# An antibody Fv against a DUF2158 protein

A glutamate, set in a strand among other acidic residues, marks this site on the DUF2158 domain-containing protein of Hymenobacter montanus.

Target sequence: MTMFAVGDTVKLKSGSPVMTVAEVEGDEVVCIWFDKSQQNKQRFPAATLIKNKPRTGSSTIVPIRPPSRHSY

Starting antibody Fv: VH: EVQLVESGGGLVQPGGSLKLSCAASGFTFSNSLVHWVRQASGKGLEWVGRIRTKVMDYATAYAASMRGRLTISRDDSKNTAFLQMNSLKSDDTAMYYCVIRNGPIFDQWGQGTLVTVSS VL: DIVMTQSPLSLSVTPGEPASISCRSSQSLLASIGVSLLEWYLQKPGQSPQPLIYLASNRFSGVPDRFSGSGSGTDFTLKIIRVEAEDAGTYYCMQSLRLPRTFGQGTRLEIK

Predicted structure:
Amino acid sequence: MTMFAVGDTVKLKSGSPVMTVAEVEGDEVVCIWFDKSQQNKQRFPAATLIKNKPRTGSSTIVPIRPPSRHSY
Amino acid sequence: EVQLVESGGGLVQPGGSLKLSCAASGFTFSNSLVHWVRQASGKGLEWVGRIRTKVMDYATAYAASMRGRLTISRDDSKNTAFLQMNSLKSDDTAMYYCVIRNGPIFDQWGQGTLVTVSS
Amino acid sequence: DIVMTQSPLSLSVTPGEPASISCRSSQSLLASIGVSLLEWYLQKPGQSPQPLIYLASNRFSGVPDRFSGSGSGTDFTLKIIRVEAEDAGTYYCMQSLRLPRTFGQGTRLEIK
Repeated sequence: MTMFAVGDTVKLKSGSPVMTVAEVEGDEVVCIWFDKSQQNKQRFPAATLIKNKPRTGSSTIVPIRPPSRHSY
Repeated sequence: EVQLVESGGGLVQPGGSLKLSCAASGFTFSNSLVHWVRQASGKGLEWVGRIRTKVMDYATAYAASMRGRLTISRDDSKNTAFLQMNSLKSDDTAMYYCVIRNGPIFDQWGQGTLVTVSS
Repeated sequence: DIVMTQSPLSLSVTPGEPASISCRSSQSLLASIGVSLLEWYLQKPGQSPQPLIYLASNRFSGVPDRFSGSGSGTDFTLKIIRVEAEDAGTYYCMQSLRLPRTFGQGTRLEIK
């Protein structure tokens, strides 16, 4: 099972824009992204998400992930 | 270093009010869910309530036994959460913990602040 | 509310011997992601609770590998392969599937 943290970049397994994890509670993951200047937010089951990784050979500048959640 | 420090506990009479604070440092407080959990002396743990982050409009939830008597709030600019308790009863006597939840576990607990409700 | 029931409520173990604690929920804790939303916490004497296990079987950072969690659905077990003196305290299971979050009554582990 993939663990998500606030600041991770993710996509839906079925395909989607890149989203940022803003909150995690249980199996509920809140993601934000924006379309033009509009911020969107939505809740997703964790099972529907995968972590976003740069494409092979790509050096895409992704937004700086927020500081790692303190698991502390 | 991550720290959570609760304060504001003390002795209060039945029917009284008390406001607890939870001061956080060493992490990005505004990204974290904040929960309150209590423990009466010699007893188990009881979840009291929680407040979400700004992204979720600071939405709150409370245990049924506490509904109507509690307000959880937070001030992200001061890295502080609050638990306002009203209409206190003797069975509210407990250690109150501020707890951070990031992901699938309560990963950081404060030291607790003791609330005693007694005549 | 989901009722969490632990057994035994008290356990006395010789150092170096195994310990096993059971936790049962009144409803399935299985989430859509295929894991159970069950956590274990240890409260050592005079201390705040500390995390041990999340999602039924994953050790929290810094938790020794002598601790293991298992189970799914409604029946869960925390095992300590070889108990050490520092393991003394009260162990709580907690479900995180539904609000309110609910804890088991606790299992006090004493070291002989």

All structures and binding effects here are computed, not measured. Each trial alters the reference, the best design so far. Binder residues carry H: (heavy chain) or L: (light chain), and target residues have no prefix. Numbering is sequential along each chain.

## The light-chain edge and the heavy-chain loops

Problem 1. The starting design has no reliable pose, so its contacts are unknown. What does L:Phe60Ile do in CDR-L2?

Solution. Predicted binding is essentially unchanged, and the substitution is not kept. The isoleucine makes no lasting target contact, which may explain the indifference.

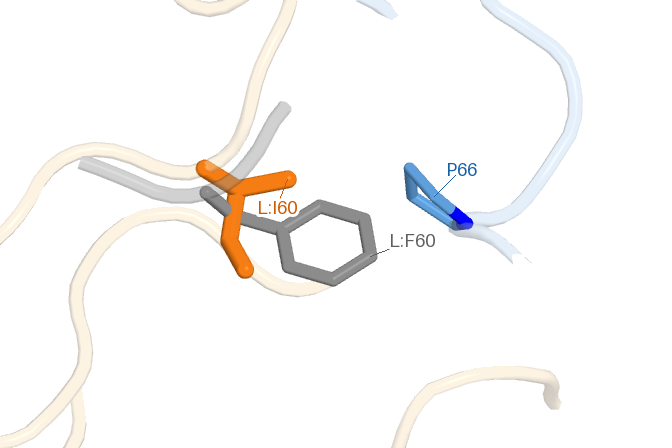
L:Phe60Ile near Pro66, with the old binder overlaid on the new pose, the old side chain gray, the new one orange and the target blue. In every panel, a dashed line is a polar contact in that particular model; some don't hold up in repeat predictions, and the text doesn't count them.

Problem 2. What follows from H:Phe27Tyr + H:Arg50Tyr + H:Arg52Lys, in CDR-H1 and CDR-H2?

Solution. The set is predicted to weaken binding. The pose stays uncertain, so contacts offer no explanation, though losing a positive charge could matter against an acidic site.

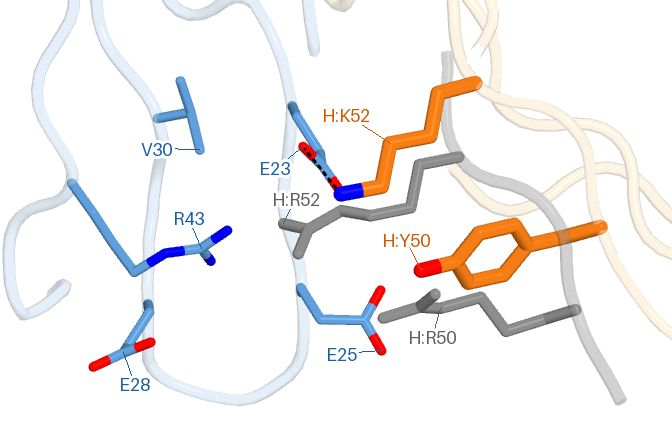
H:Arg50Tyr and H:Arg52Lys with Glu23, Glu25, Glu28, Val30 and Arg43.

Problem 3. H:Arg52Lys alone preserves the charge. Does the swap matter?

Solution. It is predicted to weaken binding, again without a settled pose. Lysine may be a poor stand-in for arginine's broad, hydrogen-bonding guanidinium group.

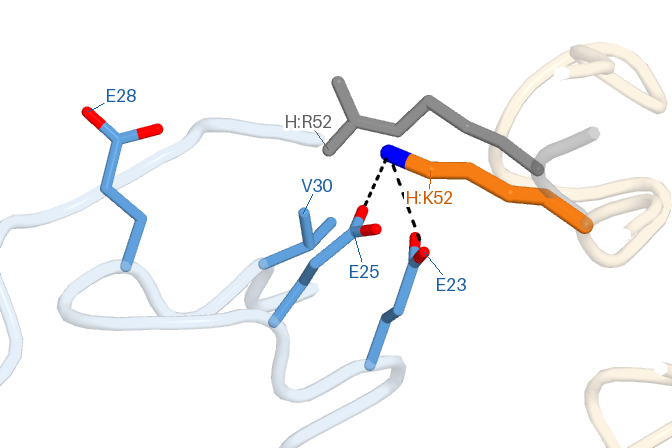
H:Arg52Lys with Glu23, Glu25, Glu28 and Val30.

Problem 4. L:Ala31His puts a ring on a small CDR-L1 side chain. How does it fare?

Solution. Modelled binding weakens. No dependable pose emerges, so a shortage of room is only a guess.

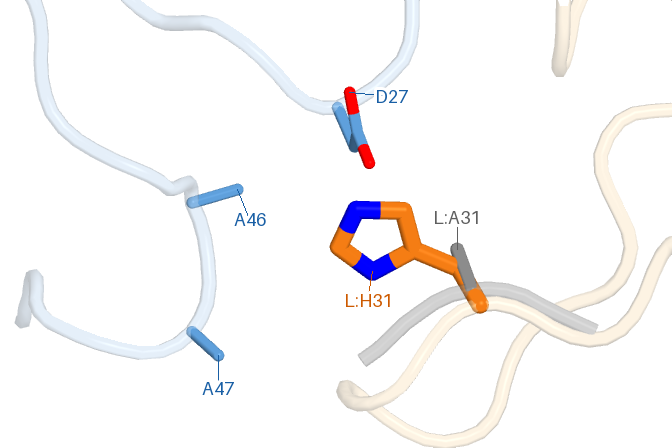
L:Ala31His near Asp27, Ala46 and Ala47, with the old binder overlaid on the new pose.

Problem 5. What happens when H:Thr53Ala trims a CDR-H2 side chain?

Solution. The substitution is predicted to weaken binding. The pose is unresolved, but threonine's hydroxyl or branched shape may be useful here.

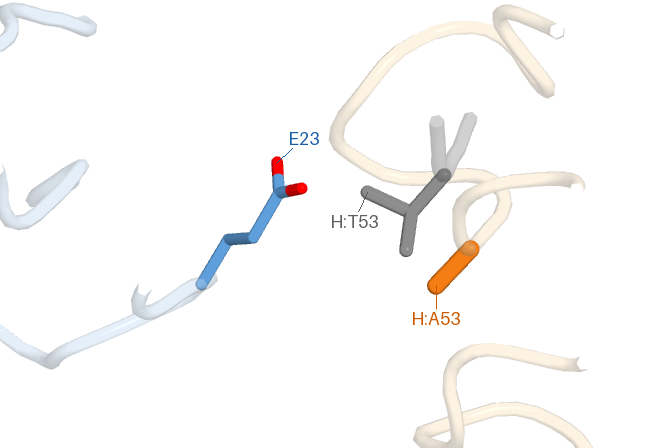
H:Thr53Ala beside Glu23.

Problem 6. H:Leu33Asn + H:Asn102Glu + H:Gly103Ser makes CDR-H1 and CDR-H3 more polar. What is the effect?

Solution. Computed binding stays about level, with no trustworthy pose to interpret. The starting design remains the reference.

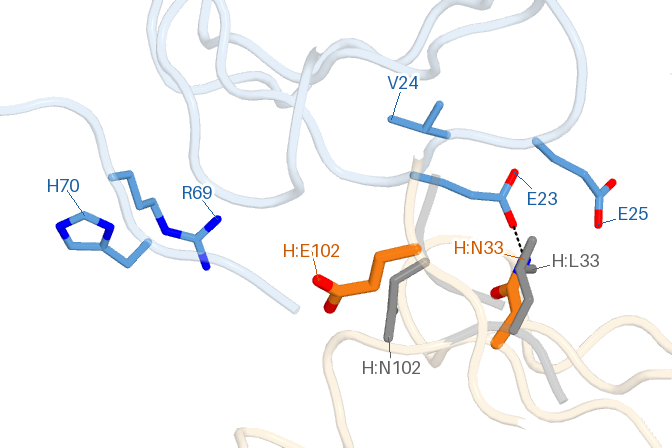
H:Leu33Asn and H:Asn102Glu with Glu23, Val24, Glu25, Arg69 and His70.

## CDR-L1 and the surrounding rim

Problem 7. L:Ile33Asn + L:Gly34Tyr brings an amide and an aromatic ring into CDR-L1. What results?

Solution. The pair is predicted to strengthen binding greatly and becomes the reference. A clear pose appears, with L:Asn33 against the helical Ala46 and Ala47, while L:Tyr34 has no consistent partner. Replacing glycine may restrain the loop, and asparagine may fit the helix better, but their contributions cannot be separated.

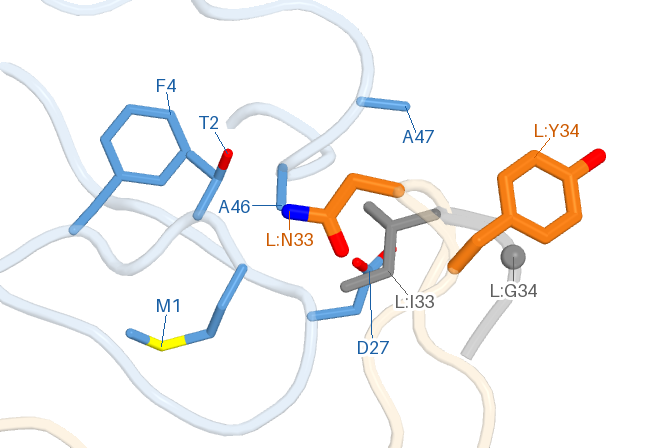
L:Ile33Asn + L:Gly34Tyr with Met1, Thr2, Phe4, Asp27, Ala46 and Ala47.

Problem 8. L:Ser32 hydrogen-bonds to Asp27 through both backbone and side chain, and also to the backbone of Ala47. What does L:Ser32Ile do?

Solution. Predicted binding weakens sharply, and the pose becomes uncertain. Isoleucine has no hydroxyl and adds bulk, so it probably disrupts a tight polar network.

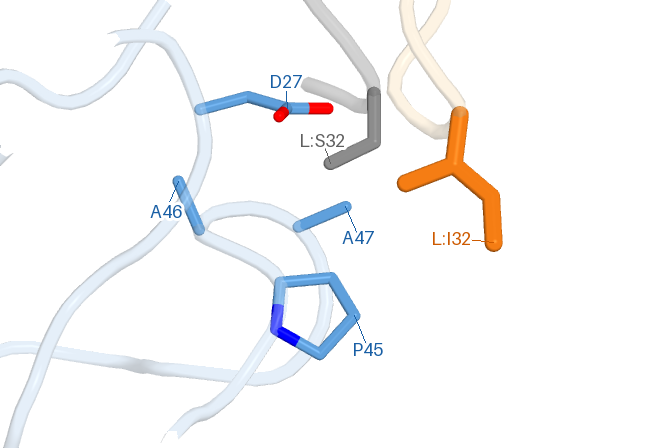
L:Ser32Ile with Asp27, Pro45, Ala46 and Ala47.

Problem 9. H:Asn31 rests on Val6, while L:Asn58 grazes Met1 and L:Leu99 grazes Glu25. How does H:Asn31Thr + L:Asn58Asp + L:Leu99Tyr fare?

Solution. It is predicted to weaken binding greatly, leaving no reliable pose. Extra negative charge or a bulky ring near the acidic site could be responsible, but the old contacts single out neither.

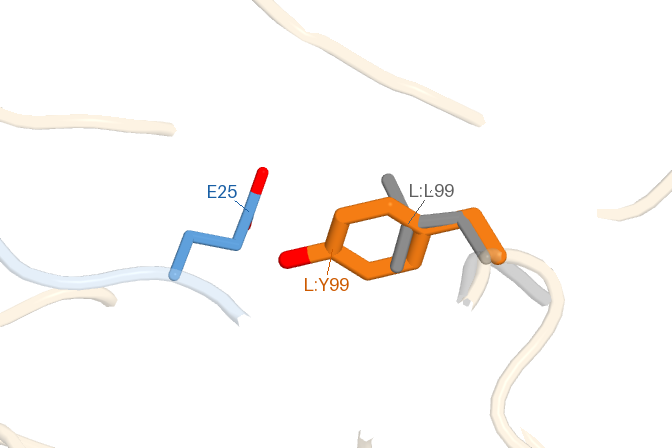
L:Leu99Tyr beside Glu25, with the variant overlaid on the reference pose.

## Facing the acidic strands

Problem 10. H:Arg52 lies against Glu23 and forms salt bridges with Glu23, Glu25 and Glu28, close to the like-charged Arg43. H:Met56 rests on Glu23, Val30 and Arg43. What comes of H:Arg52Met + H:Met56Leu?

Solution. Modelled binding is far weaker, and the pose is no longer dependable. The lost salt bridges probably outweigh any relief from repulsion by Arg43, although the branched leucine may also fit poorly.

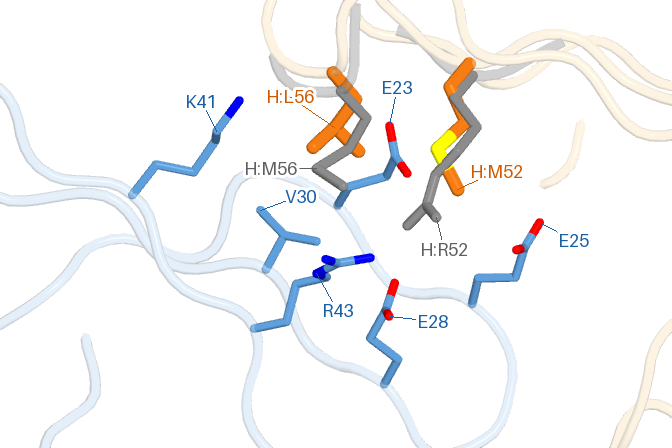
H:Arg52Met + H:Met56Leu with Glu23, Glu25, Glu28, Val30 and Arg43, the variant overlaid on the reference pose.

Problem 11. L:Arg101 in CDR-L3 only brushes Glu25 and Gly26. What does L:Arg101Tyr change?

Solution. It is predicted to strengthen binding and is carried forward. Tyrosine touches the same residues just as lightly, but the pose shifts. H:Thr53 settles against Glu23, and H:Asn102 gains a backbone-to-backbone hydrogen bond with Val6. Packing is lost between H:Arg52 and Glu23, H:Pro104 and Met3, and L:Leu55 and Met1. The benefit seems indirect, and this arginine has no salt bridge to give up.

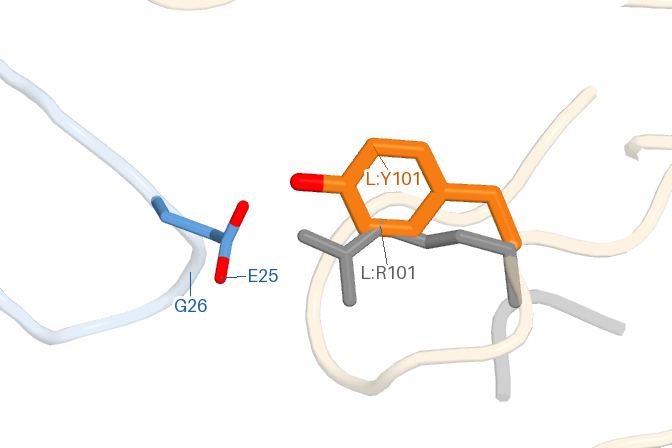
L:Arg101Tyr beside Glu25 and Gly26.

## Around the target's N-terminus

Problem 12. L:Val35 sits against Met1. What is the effect of L:Val35Asn?

Solution. Predicted binding strengthens, and the variant becomes the reference. Asparagine keeps the Met1 contact and adds a hydrogen bond to the backbone of Thr2. That bond, impossible for valine's side chain, is the likely gain.

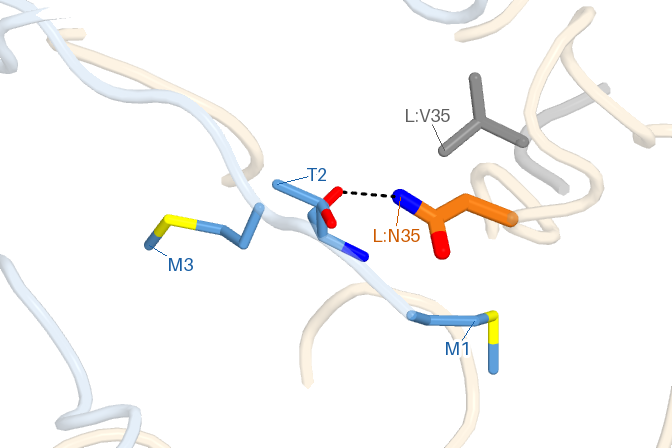
L:Val35Asn with Met1, Thr2 and Met3.

Problem 13. H:Asp107 grazes Arg65, L:Ala31 contacts Asp27, and L:Leu55 leans on Met3. What follows from H:Asp107Ile + L:Ala31Thr + L:Leu55Val?

Solution. The set is predicted to strengthen binding and joins the reference. L:Thr31 and L:Val55 keep the same partners, while H:Ile107 has no stable one. The pose moves, restoring H:Arg52's packing against Glu23 but losing H:Asn102's backbone bond to Val6 and L:Asn35's packing against Met1. These exchanges do not clearly explain the gain, and no single substitution can claim it.

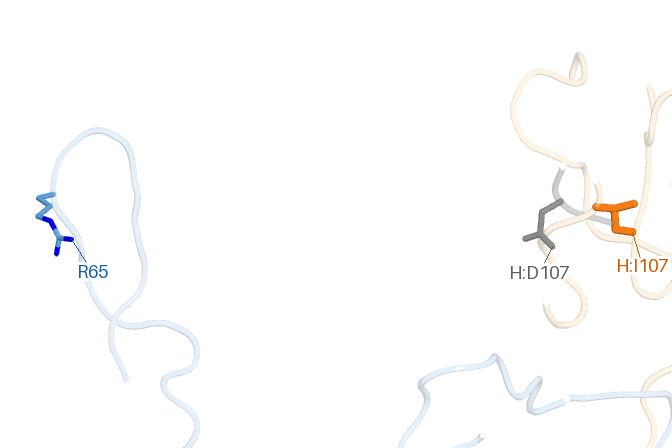
H:Asp107Ile near Arg65.

Problem 14. H:Asn102 lies against Val6. What happens when H:Asn102Gly removes its side chain?

Solution. Computed binding hardly changes, so the reference stands. Glycine only skims Val6, H:Pro104 trades Met3 for Val24, and H:Arg52 loses its packing against Glu23. The asparagine side chain appears dispensable, perhaps because the loop compensates.

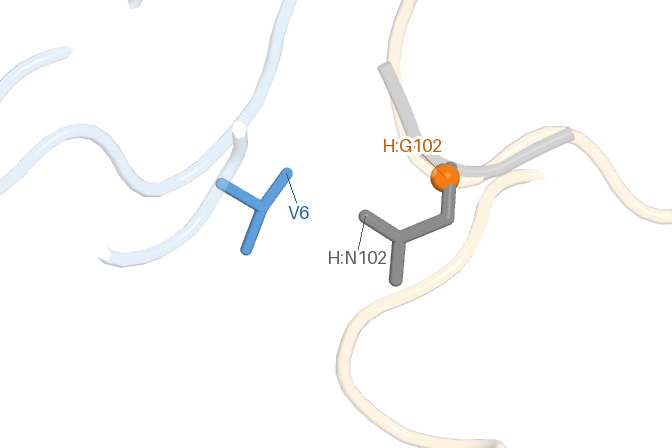
H:Asn102Gly beside Val6.

## CDR-H2 and the other loops

Problem 15. H:Arg52 bridges to Glu23, Glu25 and Glu28, while H:Gly103 brushes Val6 and Val24. How does H:Arg52Leu + H:Gly103His fare?

Solution. It is predicted to weaken binding greatly. Leucine still rests on Glu23 but forms no salt bridges. Histidine meets Val24, H:Pro104 gains Ala5, and H:Asn102 loses its packing against Val6. New packing apparently cannot replace charge pairing, though histidine may carry its own cost.

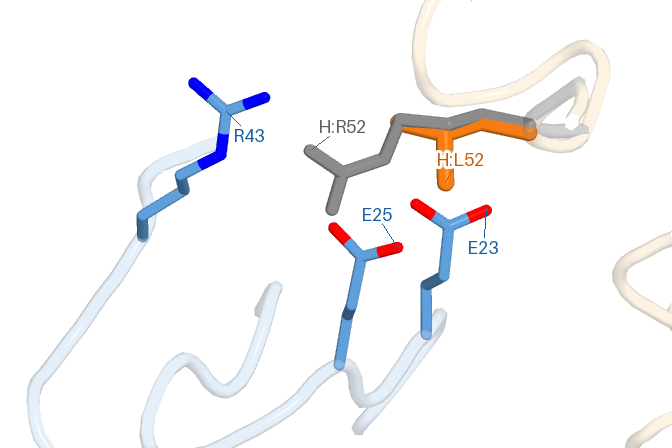
H:Arg52Leu with Glu23, Glu25 and Arg43, the old binder overlaid on the new pose.

Problem 16. H:Thr53 nestles against Glu23, hydrogen-bonding through backbone and side chain. L:Thr31 contacts Asp27, and L:Tyr34 now rests on Met1. What does H:Thr53Tyr + L:Thr31Glu + L:Tyr34Ile do?

Solution. Predicted binding weakens steeply, and no clear pose remains. Tyrosine probably cannot place its hydroxyl where threonine does, and glutamate may repel Asp27. Losing the ring on Met1 could also contribute.

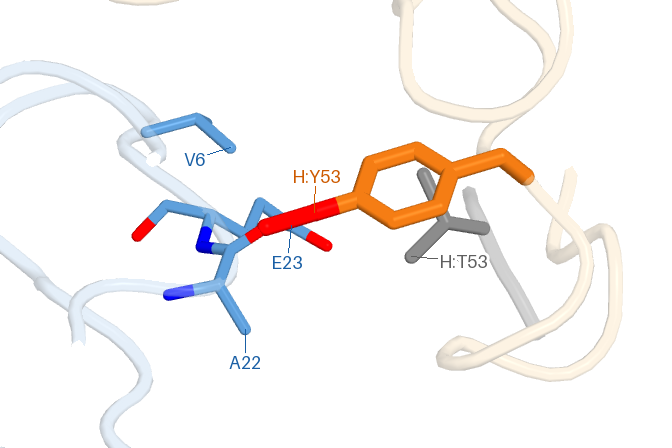
H:Thr53Tyr with Val6, Ala22 and Glu23.

Problem 17. H:Arg52 pairs with the target's glutamates, H:Asn102 contacts Val6, and L:Leu99 grazes Glu25. What results from H:Arg52Phe + H:Asn102Asp + L:Leu99Val?

Solution. Modelled binding is much weaker. In a shifted pose, phenylalanine lies against Glu23 and Glu25, H:Asp102 meets Arg69, L:Val99 still grazes Glu25, and L:Asn35 regains Met1. The missing salt bridges are again the likeliest cause, though the trial does not isolate them.

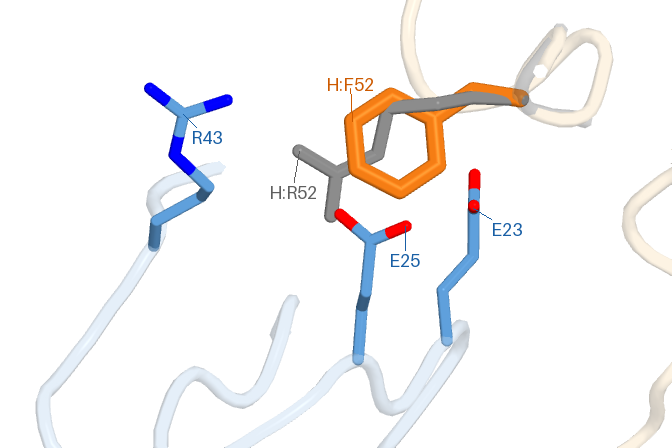
H:Arg52Phe with Glu23, Glu25 and Arg43, the old binder overlaid on the new pose.

## The whole interface

The best design comes from trial 13 and is predicted to bind far more strongly than the start, with a well-defined interface. It carries H:Asp107Ile + L:Ala31Thr + L:Ile33Asn + L:Gly34Tyr + L:Val35Asn + L:Leu55Val + L:Arg101Tyr.

Final sequence: VH: EVQLVESGGGLVQPGGSLKLSCAASGFTFSNSLVHWVRQASGKGLEWVGRIRTKVMDYATAYAASMRGRLTISRDDSKNTAFLQMNSLKSDDTAMYYCVIRNGPIFIQWGQGTLVTVSS VL: DIVMTQSPLSLSVTPGEPASISCRSSQSLLTSNYNSLLEWYLQKPGQSPQPLIYVASNRFSGVPDRFSGSGSGTDFTLKIIRVEAEDAGTYYCMQSLRLPYTFGQGTRLEIK

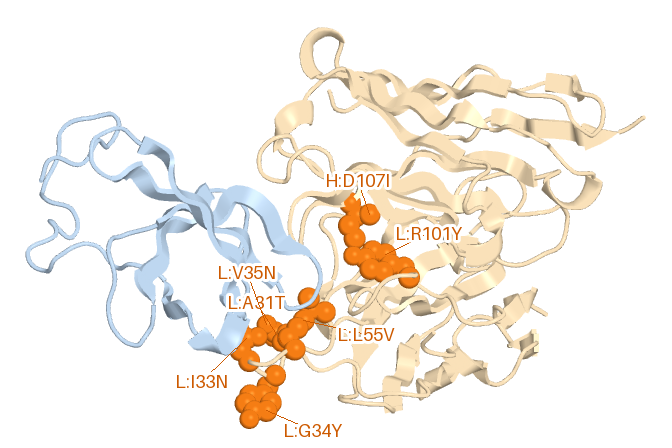
The final complex, with the target pale blue, the binder pale orange and side chains that differ from the start as orange spheres.

At the acidic strands, the predictions favor well-placed charge and hydrogen bonds: H:Arg52 for Glu23, Glu25 and Glu28, H:Arg50 for Glu25, and the short hydroxyl side chain of H:Thr53 for Glu23. Nearby, H:Asp57 pairs with Lys41, while H:Val55 and H:Met56 supply nonpolar packing.

In CDR-L1, they favor compact polar side chains: L:Ser32 for Asp27 and the Ala46–Ala47 backbone, and L:Asn33 and L:Asn35 for the backbone of Thr2. Aromatic or nonpolar groups cover the target's methionines, with L:Tyr34 on Met1 and L:Tyr54, L:Val55 and H:Pro104 on Met3.

The predictions argue against replacing H:Arg52, even with lysine, against removing the hydroxyl of H:Thr53 or L:Ser32, and against histidine at L:31. Positive charge seems worthwhile where it forms salt bridges; at L:101, where it forms none, tyrosine is favored.